# Residue replacements in a nanobody against a DUF6438 domain-containing protein

The target is a DUF6438 domain-containing protein from Gammaproteobacteria.

Target sequence: MVCSNNSRLWDKFSAALQFSRAAGVILTNHHRRPIIKKVIYLVVLTLLFGCSDTEQWQPQIERMVADSPTKAQVVSFSRGACYGTCPVYDFYIFPDDNFVFIGRAHVDKIGAYRGTLEAGTFQSLINLVDNNNFLKLSRIGYFGKSNSESATFKCGSYETDHPTVSIGVQLQEMELTVAHNLGCSDFPDEQVLLKMFATFEQVVVLNSKGLI

Starting nanobody, the first parent, numbered like the target straight along the chain: EVQLQASGGGLVQAGGSLRLSCAASGRTDYINVMAWFRQAPGKEREFVTAINLLIGIASYTDSVKGRFTISRDNAKNTVYLEMNSLKPEDTAVYYCATVNPRTSWKPYYPSDVAYWGQGTQVTVSS

Predicted complex (target, then binder):
């Protein structure tokens, strides 16, 4: 179990530029968020084992967001696990149309990779989110089976063993998330979710040649 | 519930150009992606190109990149395929198609298609 929790060592890189060159990812440490502190603590705890690859993804993302403290906006798409060989990854898109892909399981490349999207992609995805009442959807947040008897959202139909996909939108002081367990169907907003998530996933697939 | 009408095929010399159209009708509010596939004689249908109707992002199979351009006109529920620098190996029946939203993460396979058009013949002579 210890090796499954191991991550790459980050404390050896006194400058973020050295680490980003080695990993092929440009990362920086300019932001001082509580999440960054938690990740530094986790990295220190895992230094003694060093048998895993690039599992310290959240610090990389938080540092990249911190590089643009006055314009820190990110949209993201994540694909979670199922049983079997479903791809598991995160994909982060920045206002300058750069992206970071983080491969976690059942993908062609594990670890963090960066690239560039067609100009205007970030703005198009922000417009898509705005045009589909994402704020309203985010008040429900999770379109899947709830363990709570008092939950106000219920799937019309539900099948187990499907992955959950999620879209995250970070605005300077606000983070909104909408997640959909793909086994959850037959609810009022289903078509809106399917079209919006499919559009995000197409951006990922078209720009992840050789990664997924 | 969706009907797709493809047109614009024909006979052209190698190096020439053609423009295909695909108009969608019926329950078009369910359409997210439109695509072109092609089938050469004795071969299986293969993916050529697709466009997302919501944000306009497009994809192309490697053999047509730089020669083919897909575009959309959402007011007319129509997509176009501009085919330039045509080669004899581009000879095929070209089918427009829609992709089911729940399967859009696999737009490259015929099994991901929700609705097919009837197809239009493109013949490239040497």
């Amino acid at each position: 179990m210890v090796c499954s929790n191991n991550s790459r060592l980050w404390d050896k890189f006194s400058a973020a530029l050295q680490f980003s060159r080695a990993a092929g990812v440009i990362l920086t440490n300019h932001h001082r968020r509580p999440i960054i502190k938690k990740v530094i603590y986790l990295v220190v705890l895992t230094l003694l084992f060093g048998c895993s690859d690039t599992e310290q993804w959240q610090p990389q993302i938080e540092r990249m967001v911190a590089d643009s403290p006055t314009k820190a906006q990110v949209v993201s798409f994540s694909r979670g696990a199922c049983y079997g060989t479903c791809p598991v990854y995160d994909f982060y898109i920045f206002p300058d149309d750069n992206f970071v892909f983080i491969g976690r399981a059942h993908v062609d490349k594990i670890g963090a990779y960066r690239g560039t999207l067609e100009a205007g992609t970030f703005q198009s995805l922000i417009n898509l989110v705005d045009n589909n009442n994402f704020l309203k959807l985010s008040r429900i947040g999770y379109f899947g089976k709830s363990n709570s008897e008092s939950a106000t959202f219920k799937c019309g139909s539900y099948e187990t063993d499907h992955p959950t996909v999620s879209i995250g939108v970070q605005l300077q002081e606000m983070e909104l998330t909408v997640a959909h367990n793909l086994g959850c169907s037959d609810f009022p907003d289903e078509q809106v979710l399917l079209k919006m998530f499919a559009t995000f996933e197409q951006v990922v697939v078209l720009n992840s040649k050789g990664l997924i | 519930e969706v009907q797709l009408q493809a047109s614009g095929g024909g006979l052209v010399q190698a190096g020439g150009s053609l423009r295909l159209s695909c108009a969608a009708s019926g329950r078009t509010d369910y359409i997210n992606v439109m695509a072109w596939f092609r089938q050469a004689p004795g071969k299986e249908r293969e993916f050529v190109t697709a466009i997302n109707l919501l944000i306009g992002i497009a994809s192309y199979t490697d053999s047509v990149k730089g020669r083919f351009t897909i575009s959309r006109d959402n007011a007319k529920n129509t997509v176009y395929l501009e085919m330039n620098s045509l080669k004899p190996e581009d000879t095929a029946v070209y089918y427009c198609a829609t992709v089911n939203p729940r399967t859009s993460w696999k737009p490259y396979y015929p099994s991901d298609v929700a609705y097919w058009g009837q197809g239009t013949q493109v013949t490239v002579s040497s």

Every structure and every effect on binding described here was computed by a structure prediction model that scores the interface; nothing was measured in a laboratory.

1. The first design combines I55T in CDR2 with R102L in CDR3. It is a poorer predicted binder than the parent, which stays in place. In the parent, binder I55 rests against target S124 and T199, while binder R102 hydrogen-bonds to the backbone of target L182, forms a salt bridge with target E190 and lies against target L194. The model finds no dependable placement for the new pair, so their contacts are unknown. Leucine has no charge to offer E190, which may contribute, but the two replacements can't be separated.

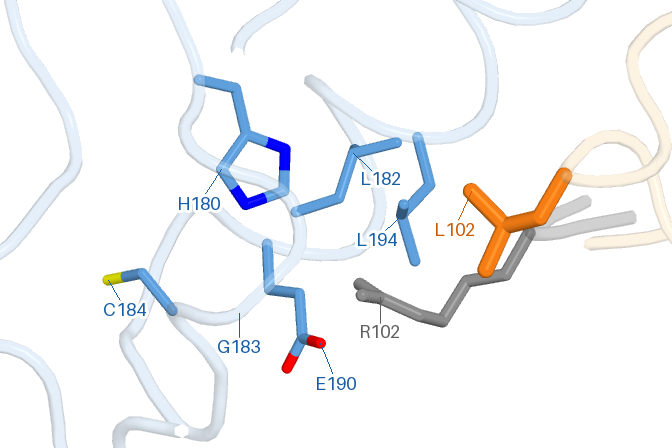
R102L, with the old side chain in gray, the new one in orange and target residues, including L182, E190 and L194, in blue. The close-ups each come from a single predicted structure, whose polar contacts are dashed; the text follows the consensus of the predictions, so the two can differ.

2. The next design carries L54F, in CDR2. It is a poorer predicted binder, and the parent is kept. Binder L54 sits against L128 and K195, both on target helices. With phenylalanine the model is unsure how the two proteins meet, so there is no reliable new contact to compare. Both side chains are hydrophobic, so a loss of greasy character is not the issue; the larger, flat ring may simply suit this spot less well than leucine.

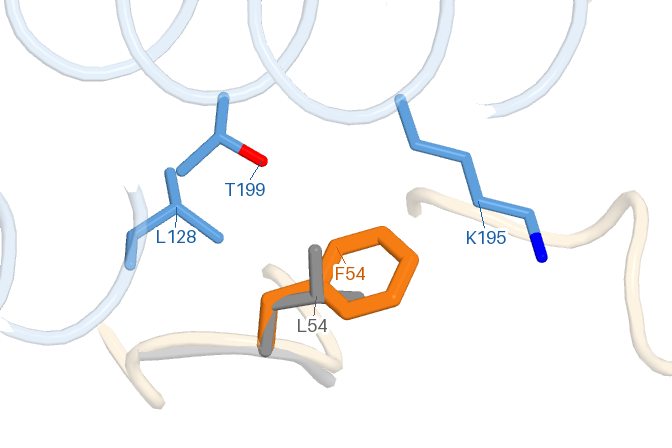
L54F beside target residues L128, K195 and T199.

3. W105F changes the tip of CDR3. The design is a poorer predicted binder than the parent, so W105 remains. That tryptophan lies against R79, on a target strand, and E201, on a target helix. The pose predicted with phenylalanine can't be trusted in detail. Phenylalanine is still aromatic but smaller, so a likely reason is that it covers less of the surface between these two charged residues.

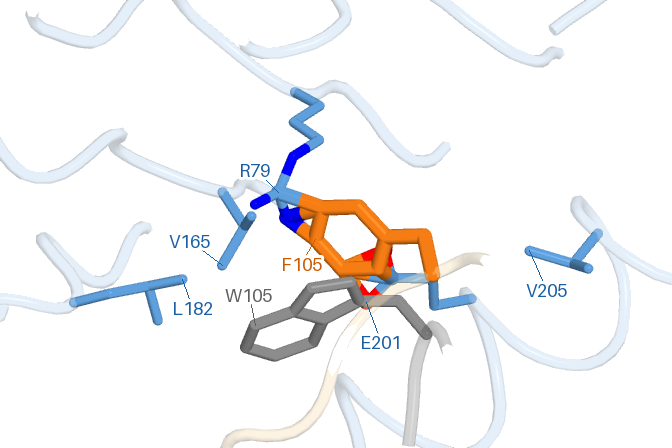
W105F, with target residues R79, L182 and E201 among those drawn.

4. I57S, in CDR2, puts a small polar side chain where a larger hydrophobic one was. The result is a poorer predicted binder, and the parent does not change. Binder I57 nestles against V203 and L206 on a target helix, a hydrophobic patch. The model gives no firm position for S57. Serine offers little to two greasy neighbors, which plausibly explains the drop.

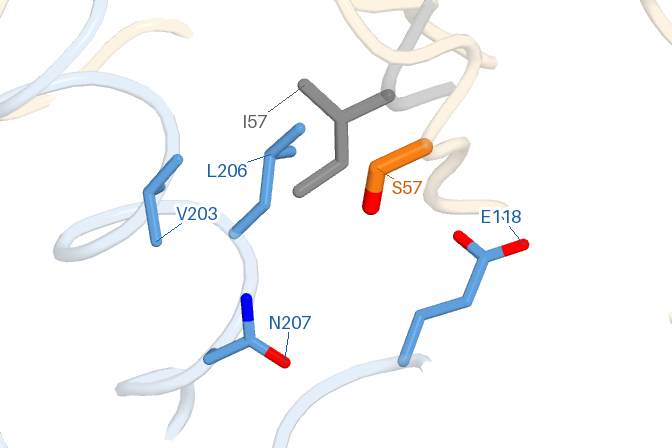
I57S near target residues V203 and L206.

5. Two replacements come together here: A58L in CDR2 and S104G in CDR3. The design is a poorer predicted binder, and neither is carried forward. In the parent, A58 makes only a faint contact with target L206, while S104 lies against target A198. The complex is not placed confidently once both are changed. Glycine has no side chain to set against A198, and leucine adds bulk at position 58; either could matter, and this design can't say which.

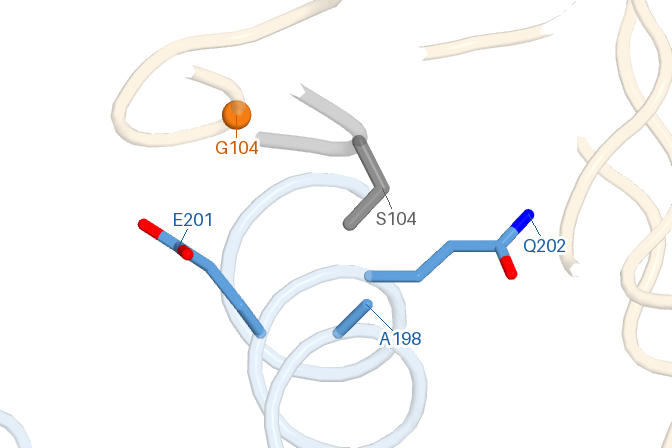
S104G beside target residues A198, E201 and Q202.

6. This design joins L54T in CDR2 with W105Y in CDR3. It is a poorer predicted binder than the parent, which holds its place. Leucine at 54 touches target L128 and K195; tryptophan at 105 touches target R79 and E201. The model offers no trustworthy view of what T54 and Y105 do instead. Both new side chains are smaller than the old ones, so reduced coverage is a reasonable guess, though the blame can't be divided between them.

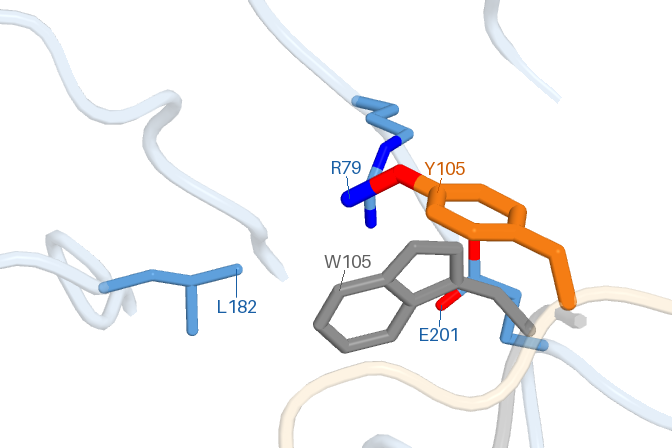
W105Y beside target residues R79, L182 and E201.

7. L54I swaps one hydrophobic side chain in CDR2 for another of the same size. It still gives a poorer predicted binder, and L54 stays. The parent's leucine meets target L128 and K195, whereas the placement with isoleucine is too uncertain to read. Since size and greasiness are matched, what remains is shape: isoleucine branches closer to the backbone, and this position may be sensitive to that.

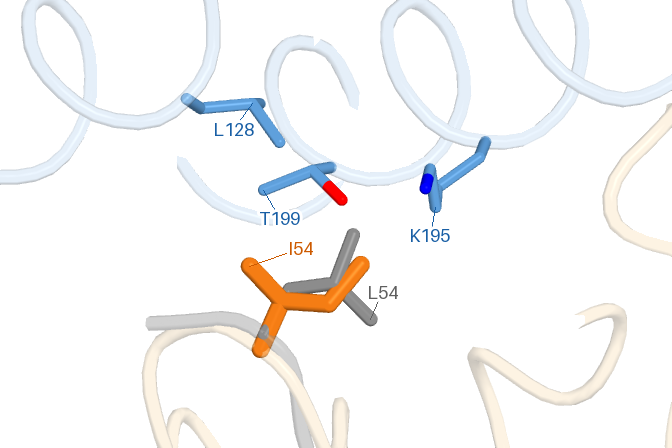
L54I beside target residues L128, K195 and T199.

8. V33T, in CDR1, exchanges a hydrophobic side chain for a polar one of similar size. The design is a far better predicted binder and becomes the new parent. V33 had only a slight contact with Q202 on a target helix; T33 forms a hydrogen bond to that same residue. Glutamine is polar, so a side chain that can hydrogen-bond probably suits it better than a purely greasy one.

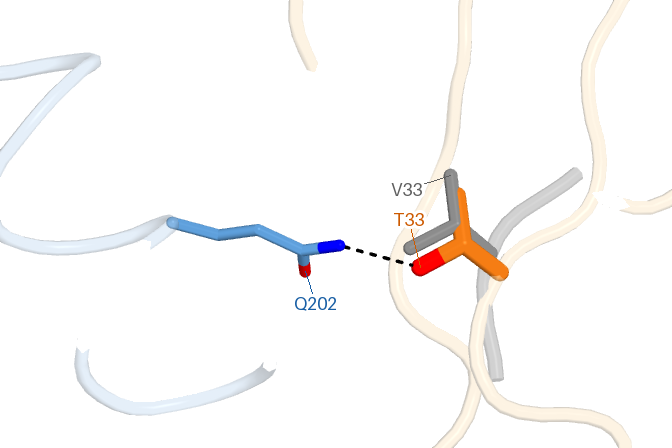
V33T beside target residue Q202.

9. R102G, in CDR3, is tried on the parent that now contains T33. It is a far poorer predicted binder, and the arginine is retained. R102 had three ties to the target: a hydrogen bond to the backbone of L182, a salt bridge with E190 and packing against L194. G102 keeps none of them and only grazes target A198. With neither charge nor side chain, glycine has no means of replacing what arginine supplied.

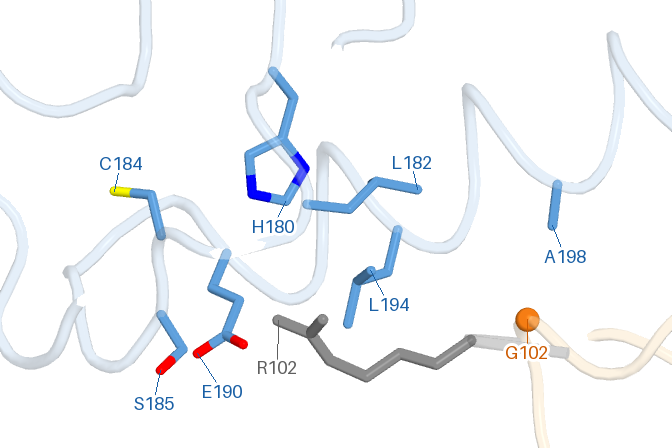
R102G, with target residues L182, E190, L194 and A198 among those drawn.

10. R102D keeps a charge at the same CDR3 position but reverses its sign. This is a poorer predicted binder, so the parent is unchanged. The arginine's hydrogen bond to L182, its salt bridge with E190 and its packing on L194 all disappear, and D102 settles on no target residue. Elsewhere, binder I57 gains a contact with target Q202, which does not make up the difference. Aspartate and E190 are both negative, so repulsion is the likely reason.

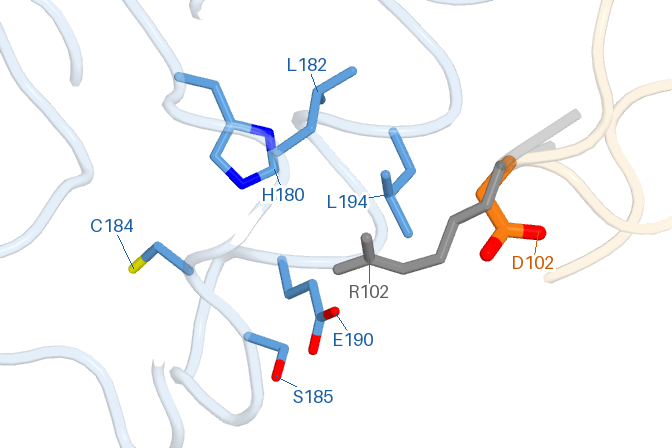
R102D, with target residues L182, E190 and L194 among those drawn.

11. I55V trims a single carbon from a hydrophobic side chain in CDR2. The design is a far poorer predicted binder, and I55 is kept. In the parent it rests on S124 and T199, both on target helices. The model can't place the valine version with confidence, so the contacts do not explain so large a drop from so small a change. At most, the slightly longer side chain appears to matter here.

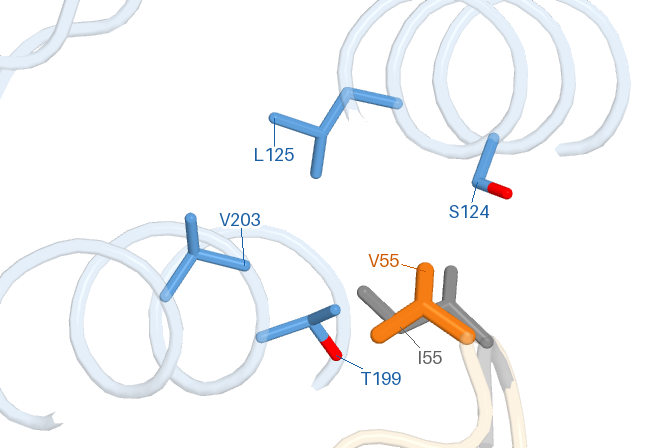
I55V, with target residues S124 and T199 among those drawn.

12. A58T, in CDR2, adds a little size and a hydroxyl group. It gives a better predicted binder, and T58 joins T33 in the new parent. The visible contacts hardly differ: alanine and threonine alike come only marginally close to target L206. The interface therefore offers no explanation for the gain, and it is safer to note the effect than to invent a cause.

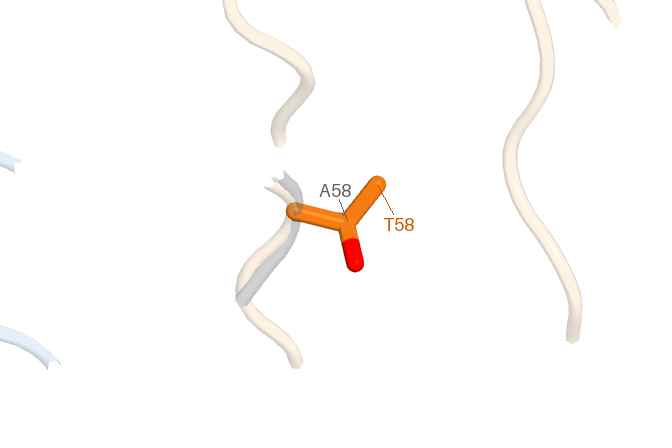
A58T, with no target residue close enough to be drawn.

13. S59N in CDR2 is paired with R102Q in CDR3. Together they make a far poorer predicted binder, and the parent keeps both original residues. N59 gains a firmer contact with target L206 than S59 had. Q102, however, loses the arginine's hydrogen bond to the L182 backbone, its salt bridge with E190 and its packing on L194, leaving a weak touch on A198. Glutamine is polar but uncharged, so it can't restore the salt bridge; that probably hurts, though the pair was not split.

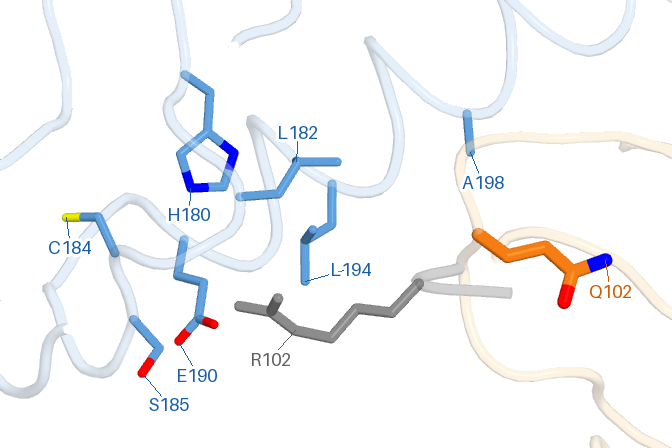
R102Q, with target residues L182, E190, L194 and A198 among those drawn.

14. D29E in CDR1 and L54R in CDR2 are made together. The design is a far poorer predicted binder, and the parent remains as it was. D29 uses its backbone to hydrogen-bond to target K195, and L54 packs against that same lysine and L128. The new arrangement is not predicted with any certainty. One plausible problem is that R54 brings a positive charge toward K195, which is also positive, but the part played by D29E is unknown.

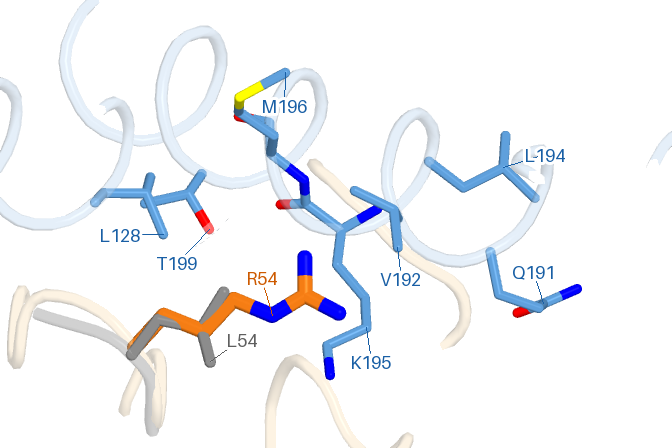
L54R laid onto the parent's pose, with target residues L128 and K195 among those drawn.

15. Two CDR1 replacements arrive together: Y30W and N32S. The design is a better predicted binder, and both enter the new parent. Y30 touched only target Q191; W30 touches E190, Q191 and L194 and hydrogen-bonds to Q191. S32 keeps N32's contact with K195 but gives up its hydrogen bond to T199. Nearby, D29 gains packing and a backbone hydrogen bond to Q191. The larger tryptophan's wider reach is a sensible explanation, yet the pair was never separated.

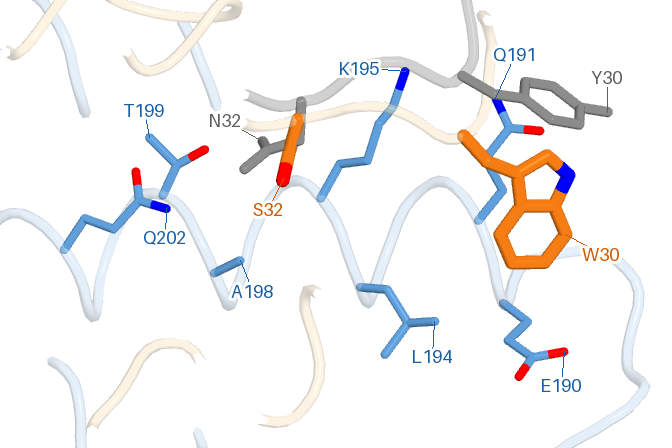
Y30W and N32S, with target residues E190, Q191, L194, K195 and T199 among those drawn.

16. L54F returns, now on the parent with the altered CDR1. It is a far poorer predicted binder, so leucine stays at 54. This time the pose is readable: F54 still packs on target L128 and K195, just as L54 did. What goes missing is the backbone hydrogen bond from binder D29 to target Q191. Perhaps the bulkier ring disturbs its surroundings, but the listed contacts account for only part of such a large drop.

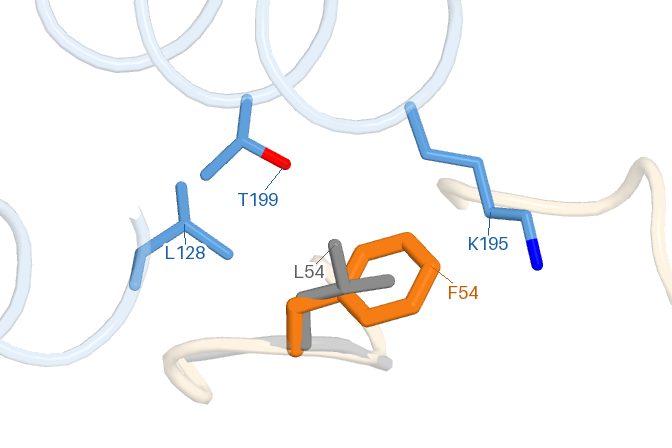
L54F in the altered CDR1 background, beside target residues L128, K195 and T199.

17. N52T in CDR2 is combined with P101I in CDR3. The outcome is a far poorer predicted binder, and neither is adopted. N52 hydrogen-bonds to target T199 and Q202 and packs on T199; T52 merely brushes Q202 and L206. I101 keeps P101's contact with L194 and adds A198. Gains by D29 on Q191, I55 on L125 and I57 on T121 are set against W30's losses: its hydrogen bond to Q191 and its packing on E190 and L194. The shorter threonine may not replace asparagine's bonds, but the pair leaves the cause open.

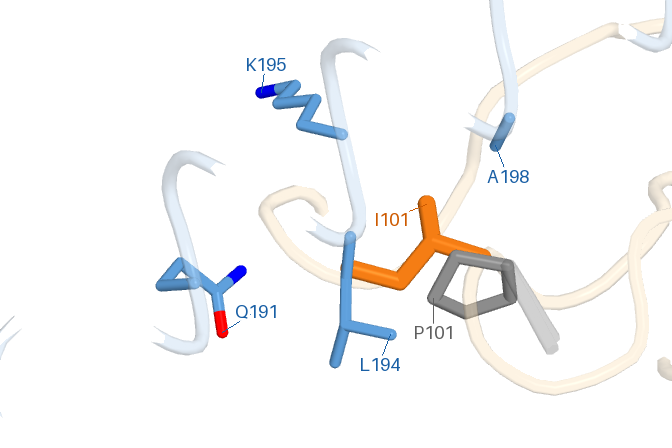
P101I beside target residues Q191, L194, K195 and A198.

18. L54F appears once more, joined by I57A, also in CDR2. The design is a far poorer predicted binder, and the parent stands. F54 again holds on to target L128 and K195. A57 gives up I57's packing on V203 and L206 for slight contact with Q202 and L206, and W30 loses its hydrogen bond to Q191. Alanine is hydrophobic but small, so it probably fills the greasy patch poorly; how much each replacement costs is not resolved.

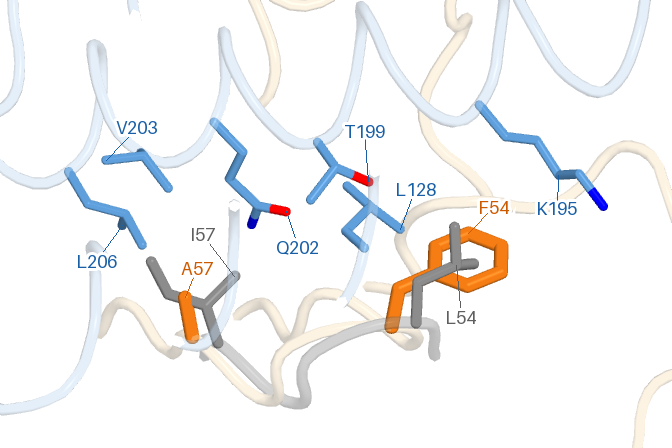
L54F and I57A, with target residues L128, K195, V203 and L206 among those drawn.

The best design overall is therefore the parent carrying Y30W, N32S, V33T and A58T. It is a far better predicted binder than the starting nanobody, and its interface is predicted with confidence.

Final sequence: EVQLQASGGGLVQAGGSLRLSCAASGRTDWISTMAWFRQAPGKEREFVTAINLLIGITSYTDSVKGRFTISRDNAKNTVYLEMNSLKPEDTAVYYCATVNPRTSWKPYYPSDVAYWGQGTQVTVSS

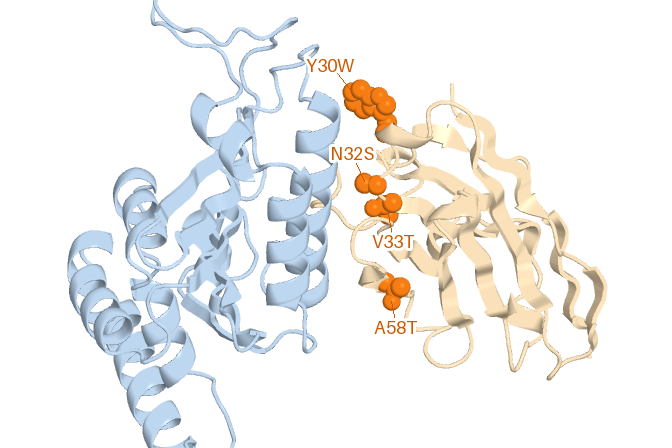
The whole final complex, with the target in pale blue, the binder in pale orange and the side chains that differ from the start as orange spheres.

What this target wants, as far as the predictions show, is a binder that matches the changing character of its surface. Its helices offer greasy patches around L128, V203 and L206, with polar and charged residues close by.

In CDR2, the predictions favor leucine at 54: phenylalanine and isoleucine each do worse alone, and threonine and arginine do worse in pairs. They favor isoleucine at 55, where even valine falls far behind, for reasons the contacts do not show. Isoleucine also suits 57, facing V203 and L206; serine alone is poorer, and alanine fares badly alongside L54F. Threonine at 58 helps without a visible cause. Asparagine at 52 bonds to T199 and Q202 and looks worth keeping, although its only replacement was tested together with P101I.

In CDR3, position 102 calls for a long, positively charged side chain that can reach E190, L194 and the backbone of L182. Glycine and aspartate each fail to replace it alone, and the designs with leucine or glutamine there are also poorer, though each carried a second change. Position 105 favors the broad tryptophan between R79 and E201 over phenylalanine; tyrosine was tried only in a pair.

In CDR1, threonine at 33 has the clearest support, pairing a polar side chain with polar Q202. Tryptophan at 30 and serine at 32 are favored as a pair, with the tryptophan making most of the new contacts.

The predictions advise against removing or reversing the charge at 102, shrinking or adding polarity to the hydrophobic side chain at 57, and assuming that a similar residue will do at 54 or 55. They also show that keeping a contact is not enough: F54 touches the same target residues as L54 and is still a far poorer predicted binder.